Changing a minibinder against a SnoaL-like domain-containing protein

The target was a SnoaL-like domain-containing protein from Rhizobiaceae.

Target sequence: MFMANTESINHAVIEALNARDFAALAGKVHEDVSISGIGEGMDNGRAALRDRLARHFEAFDESYGDALVMSDALGNNVAIRLTARGRSAAGDAYSKEKILLLELEEGAITRIAFFTGS

Starting binder sequence: MRRRRRRLYKADLEVTRVEEDGEVYYVLDQTFIYKNEDDPDEVEYDTFRFKFRSEEEAEALKNRLKSLAESEAAQ

Backbone model:
Amino acid sequence: MFMANTESINHAVIEALNARDFAALAGKVHEDVSISGIGEGMDNGRAALRDRLARHFEAFDESYGDALVMSDALGNNVAIRLTARGRSAAGDAYSKEKILLLELEEGAITRIAFFTGS
Amino acid sequence: MRRRRRRLYKADLEVTRVEEDGEVYYVLDQTFIYKNEDDPDEVEYDTFRFKFRSEEEAEALKNRLKSLAESEAAQ
């Protein structure tokens, strides 16, 4: 019946990450988006986000599922618990937990922060 | 069956200082507690553990998750 078009920005972000569709993700973020937990240090901007994600997925071919979303009433502050499943360079399957924090203003993502379990 | 018909009931979050092999680090233990919408007496738990070098970072994530989990559970 339905519609692959979900209205949840949370689902759209996860789908874009899993598809490596950085153009779709860029359309969801503010041009000065704040970035942390993807590579070293902090960074800002759509180009930096794309570069960091491309480099990350080049090193770790992983996908995210099992999302648990926690949000404030307006959906402007969101934490998503994710299971990252992928393969190491040696081909060994792995699974680890991550938390993705999103901050939004007027429907655009202004902060993306990843936290990964050790 | 897309959703398991469970809702977040609350999150128990705790930061603990650990000293191990001469190193000090901070652990954020996270227990997410769900109730099954089809059987409210059935409770499920998910647990996660993150390590931090900085107590400040661990406490910041703890506080953020606590606030968001409370808001989500209230819906």

All structures and binding outcomes here were computed rather than measured.

In the R4E, L68I variant, the predicted interaction with the target was weakened. Binder L68, in the helix, had nestled against target M70, S71, D72, N77, V78 and A79. Isoleucine, which branches closer to the backbone, kept all but D72, and binder S71 lost a hydrogen bond to the backbone of target S71. Binder loop position 4 made no lasting contact either way, though its charge reversal could have mattered. The starting design remained the running best.

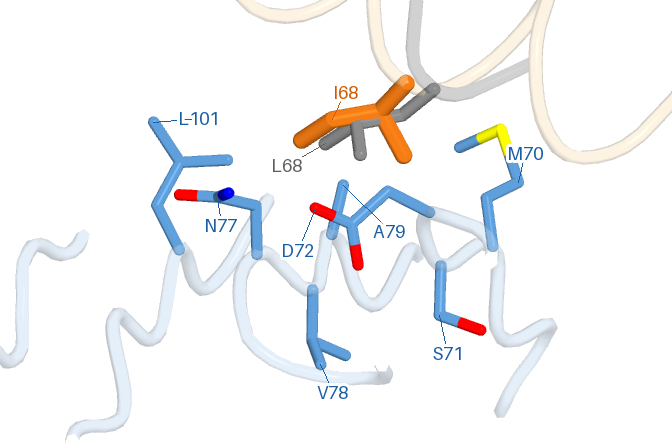
Binder L68I near target M70, D72 and N77, with the old side chain gray, the new one orange and target residues blue. Throughout, dashed lines are the polar contacts of just the one model drawn; only those that persist from model to model count as bonds in the text.

With F32H, Y34F and A69L, predicted binding went down. On the binder's second strand, H32 traded packing against target M70 for a hydrogen bond to target R81, while F34 still lay against target L68. Binder L69 and L65 gained packing on M70 as binder E72 lost it. Putting a polar ring beside methionine may have been the cost, but no change was isolated, and none was kept.

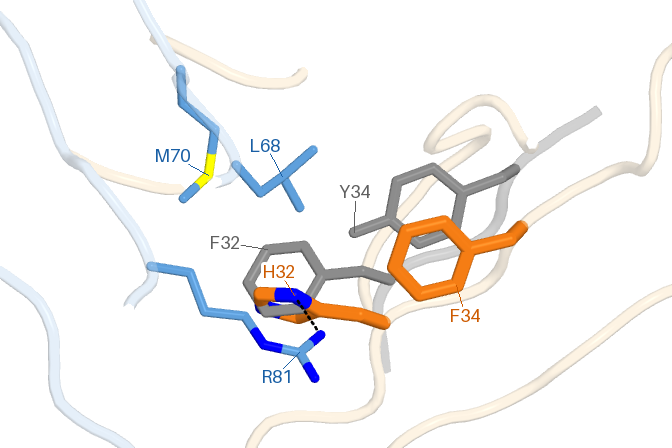
Binder F32H and Y34F with target L68, M70 and R81.

For R3K, Y9Q and E72S, the predicted outcome was a gain of affinity. Binder positions 3 and 9 had no stable contacts before or after. In the helix, S72 still rested on target M70 but lacked the glutamate's hydrogen bond to the backbone of target S71. Binder F32 gained target R81 and binder F50 gained target E97, suggesting that the sheet settled closer. This became the running best.

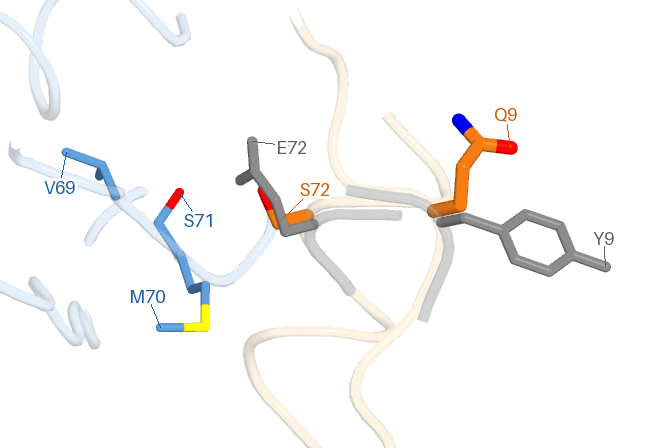
Binder E72S and Y9Q with target V69, M70 and S71.

The L61F, L68V variant was predicted to bind far less tightly than the running best. Both changes were in the helix, where binder L61 had touched target F115 and binder L68 had covered the patch around target M70 and A79. No reliable complex emerged, so new contacts could not be read. Enlarging one leucine while shrinking the other may have unseated the helix.

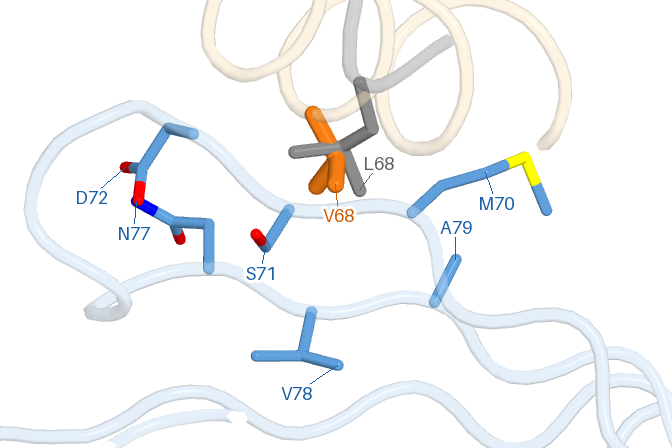
Binder L68V, laid onto the earlier design's pose, near target M70, N77 and A79.

Variant K51D, L65V gave a predicted affinity gain. On the third strand, binder K51 had leaned on target S118, which aspartate only grazed. In the helix, position 65 switched from target I99 to M70, and binder L61 picked up target L101. The smaller valine possibly let the helix fit this hydrophobic surface better, although the charge change could also have contributed. Both were carried forward.

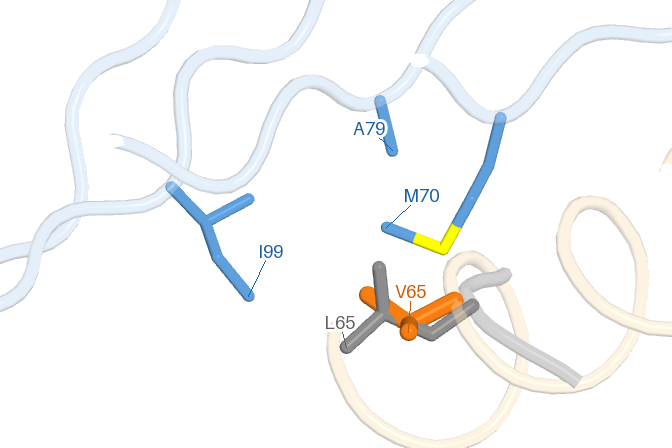
Binder L65V with target M70, A79 and I99.

In the Q30R, V65G variant, the modelled interaction was greatly weakened. Binder Q30, on the second strand, had brushed target I99, and binder V65 had touched target M70; the variant could not be placed with confidence. Glycine removes side-chain packing and tends to loosen helices, while arginine would bring charge toward a nonpolar surface. Either might explain the loss.

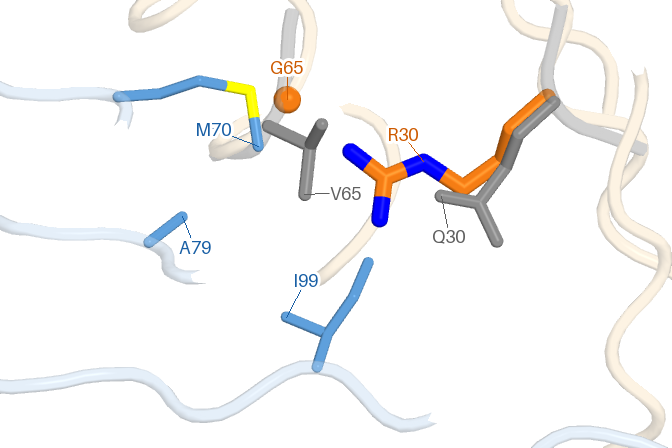
Binder Q30R and V65G, laid onto the earlier design's pose, near target M70, A79 and I99.

Predicted binding fell with R49H and F50N, both on the third strand. Binder F50 had spread across target E97, K98, I99, F115, T116 and G117, whereas asparagine offered only a hydrogen bond to the T116 backbone. Binder position 49 also lost its backbone hydrogen bonds with target S118. A small amide probably could not replace the ring's broad packing.

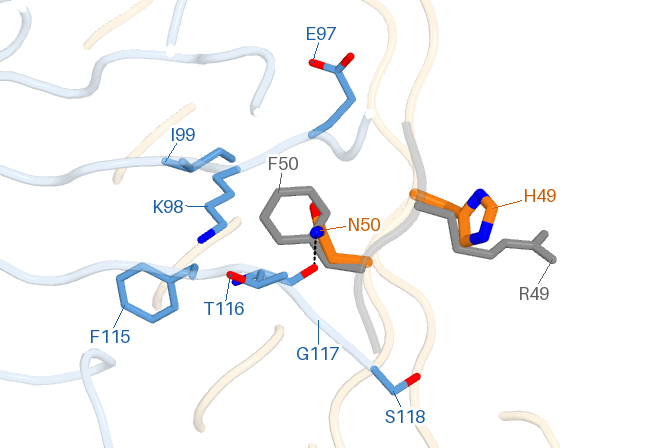
Binder F50N and R49H with target I99, F115, T116 and S118.

For F32M with A69Y, the prediction was a large loss of affinity. Binder F32 had spanned target L68, M70 and R81, but methionine held only M70. Binder Y69 gained packing on that same residue, while binder L8, Y34 and L61 lost target M70, L68 and L101, respectively. The bulky tyrosine may have wedged the surfaces apart, or the flexible methionine may have supported them less well.

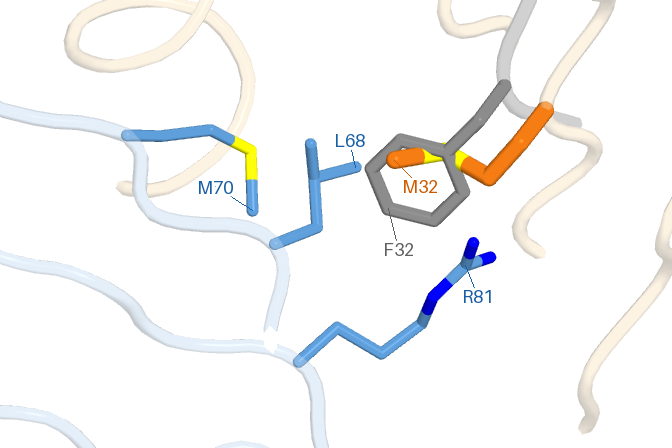
Binder F32M with target L68, M70 and R81.

The L8E, Q75E variant was expected to bind much more weakly than the running best. Binder L8, on the first strand, had covered target L68 and M70, and the terminal Q75 had hydrogen-bonded to the backbone of target S71 and D72. The variant had no dependable pose. Glutamate plausibly suited neither site, since it is costly to bury and cannot donate hydrogen bonds as glutamine does.

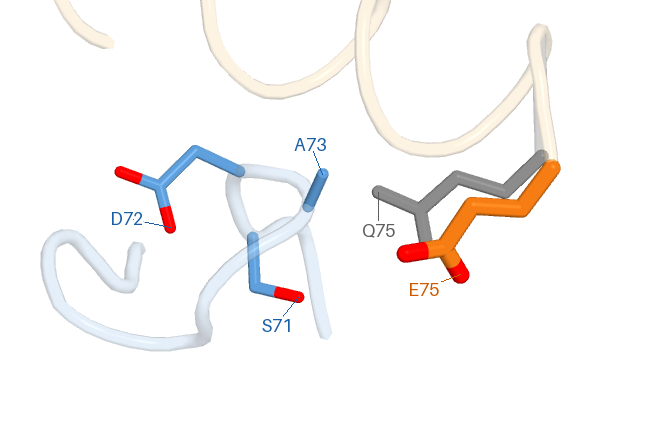
Binder Q75E with target S71, D72 and A73.

Variant F50Y, L61F brought a large predicted affinity loss. Binder Y50 retained target F115, T116 and G117 but let go of E97, K98 and I99. Binder F61 kept target I99 and F115 but lost L101, and binder F32 and F52 lost target R81 and F115, respectively. Both side chains grew yet touched less, suggesting little spare room around target F115.

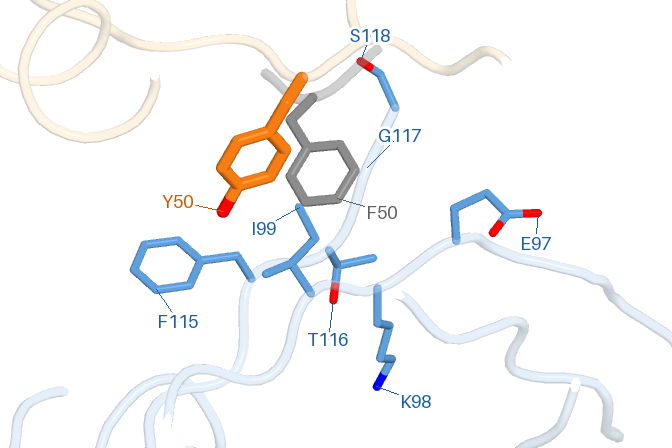
Binder F50Y with target E97, I99, F115 and G117.

In the F32L, A69F, S72Y variant, the computed interaction was much weaker. Binder L32 merely skimmed target L68, giving up the ring's wider packing. The new helix aromatics made only glancing contacts, F69 with target M70 and Y72 with target L68 through S71. Binder L8 and Y34 again lost packing, although binder R64 gained some on target E103. Bulk on the helix apparently could not substitute for the ring on the sheet.

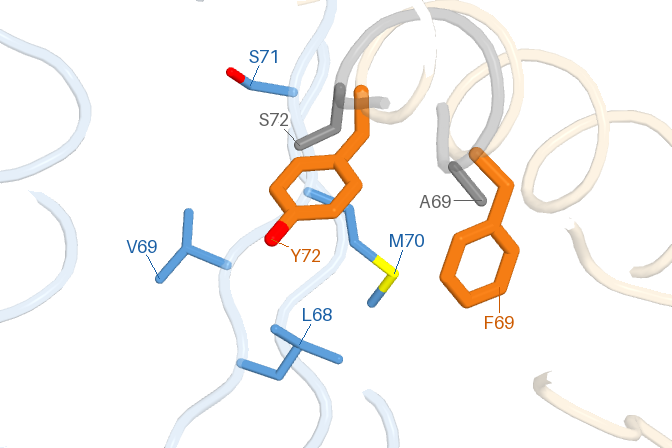
Binder S72Y and A69F with target L68, V69, M70 and S71.

With R49T and R64K, predicted binding stayed about the same. Binder T49 preserved the hydrogen bonds to target S118, which came from its backbone and needed no arginine. In the helix, binder K64 reproduced the hydrogen bond to target N77, the packing on L101 and the salt bridge with E103, as another long, positive side chain might. The running best was left unchanged.

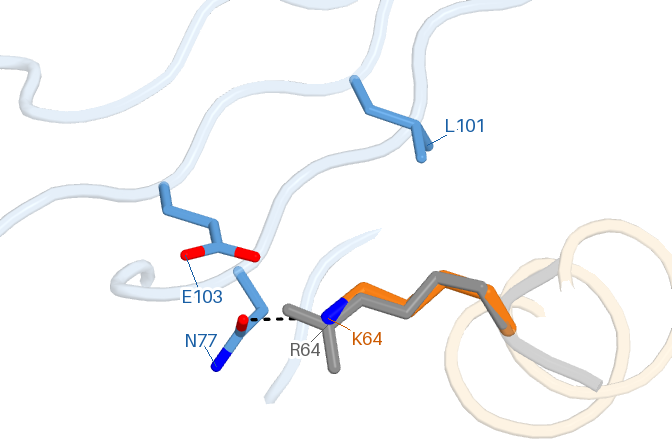
Binder R64K with target N77, L101 and E103.

For D46R and L61W, the predicted result was a steep loss of affinity. Binder D46, on the third strand, had been just within reach of target R81, and binder L61 had sat among target I99, L101 and F115. With no trustworthy pose to inspect, repulsion between the arginines and crowding by tryptophan were only plausible explanations.

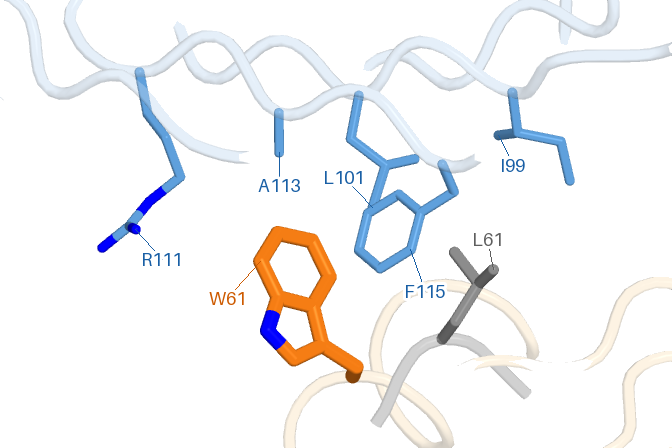
Binder L61W with target I99, L101, A113 and F115.

The F48E, R49I, L68V variant was modelled as binding far less tightly than the running best. On the third strand, binder E48 still lay against target R81 and E97, forming a salt bridge with the first but bringing like charge near the second. Binder I49 kept only part of the hydrogen bonding to target S118, and binder V68 lost target S71, D72 and V78. Repulsion and thinner packing may have outweighed the new salt bridge.

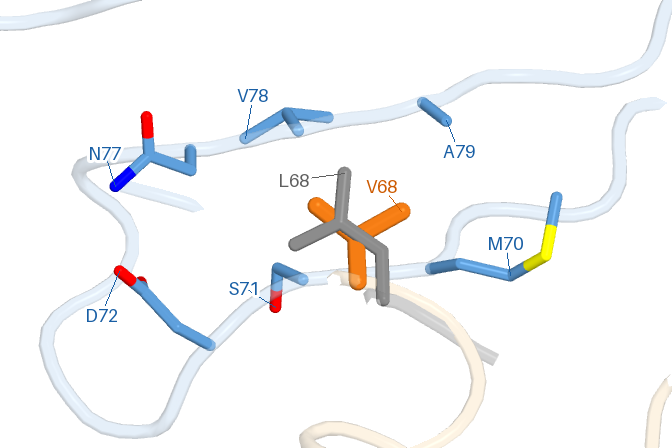
Binder L68V with target M70, S71, D72 and V78.

Variant F48L, L68I produced a predicted gain in affinity. Binder L48 held target R81 and E97 and added I99, a natural partner for leucine. Binder I68 again lost target D72, and binder V65 lost target M70, but binder R6 now reached target D66 and L68, hydrogen-bonding to the D66 backbone. Since L68I had appeared in a losing variant, F48L was the likelier contributor, though neither was tested alone. Both joined the running best.

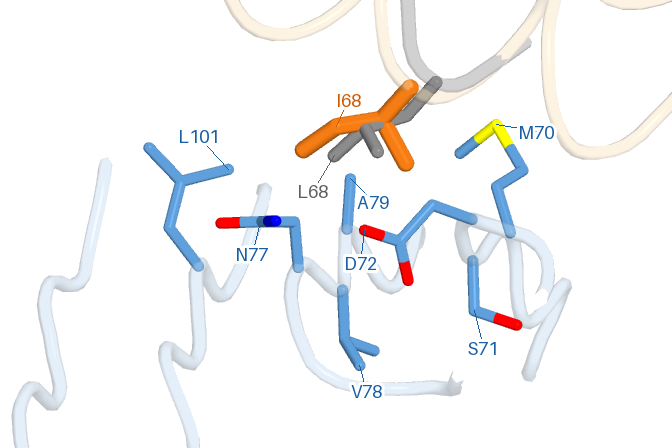
Binder L68I with target M70, S71, N77 and A79.

In the D46V, L48I variant, the predicted interaction was sharply weakened. Binder V46 touched target L68 and R81 but could not form the aspartate's salt bridge with R81. Binder I48 kept the leucine's partners, while binder R6 lost target D66 and binder F32 lost target L68. The missing charge pair was a likely cause, although isoleucine's shape could also have shifted the sheet.

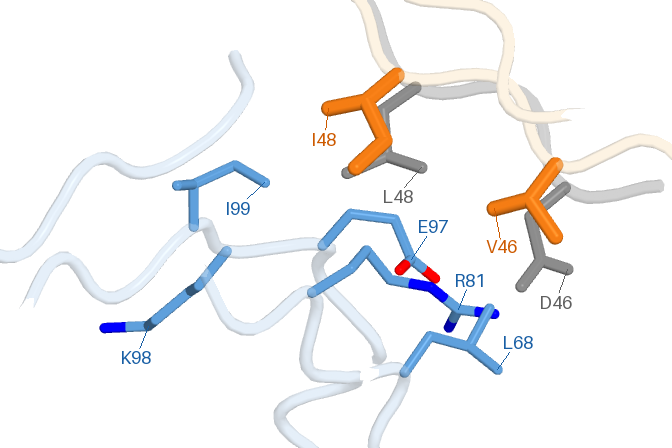
Binder L48I and D46V with target L68, R81, E97 and I99.

With R4E, L28V and D51L, predicted binding dropped a long way. Binder positions 4, in a loop, and 28, on the second strand, made no persistent contacts in either form. Binder L51 gained packing on target S118, but binder R49 lost a hydrogen bond to it, and binder R6 lost packing on target D66. These modest shifts did not explain so large a drop.

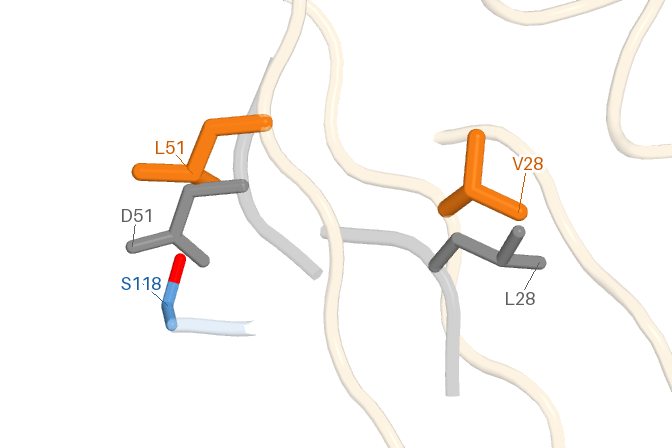
Binder D51L and L28V with target S118.

The best design overall carried R3K, Y9Q, F48L, K51D, L65V, L68I and E72S. It was predicted to bind far better than the start, with a confidently modelled interface in which binder K3 also touched target H11 and binder R5 formed a salt bridge with target E7.

Final binder sequence: MRKRRRRLQKADLEVTRVEEDGEVYYVLDQTFIYKNEDDPDEVEYDTLRFDFRSEEEAEALKNRVKSIAESSAAQ

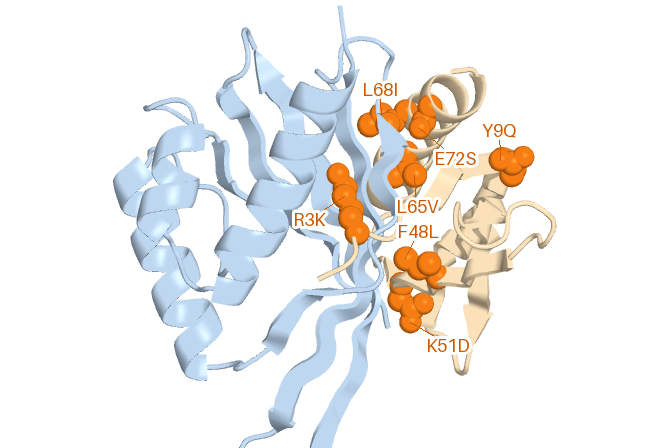
The final complex, with the target pale blue, the binder pale orange and side chains that differ from the start as orange spheres.

Against this target, the predictions favored closely fitted hydrophobic side chains over its strands. That meant binder L8 and F32 on target L68 and M70, binder L48 reaching target I99, binder F50 and L61 around target F115, and isoleucine or leucine at binder 68 beside target M70 and A79. Around these, they favored an acid at binder 46 facing target R81, arginine or lysine at binder 64 facing target E103, backbone pairing from binder 49 to target S118, and a hydrogen-bond donor at binder 75.

The changes they disfavored, always seen in combinations, were polar or charged replacements at binder 8, 32, 48 and 50, loss of the ring at 32 or the acid at 46, aromatic bulk at 61, 69 and 72, glycine at 65 and valine at 68.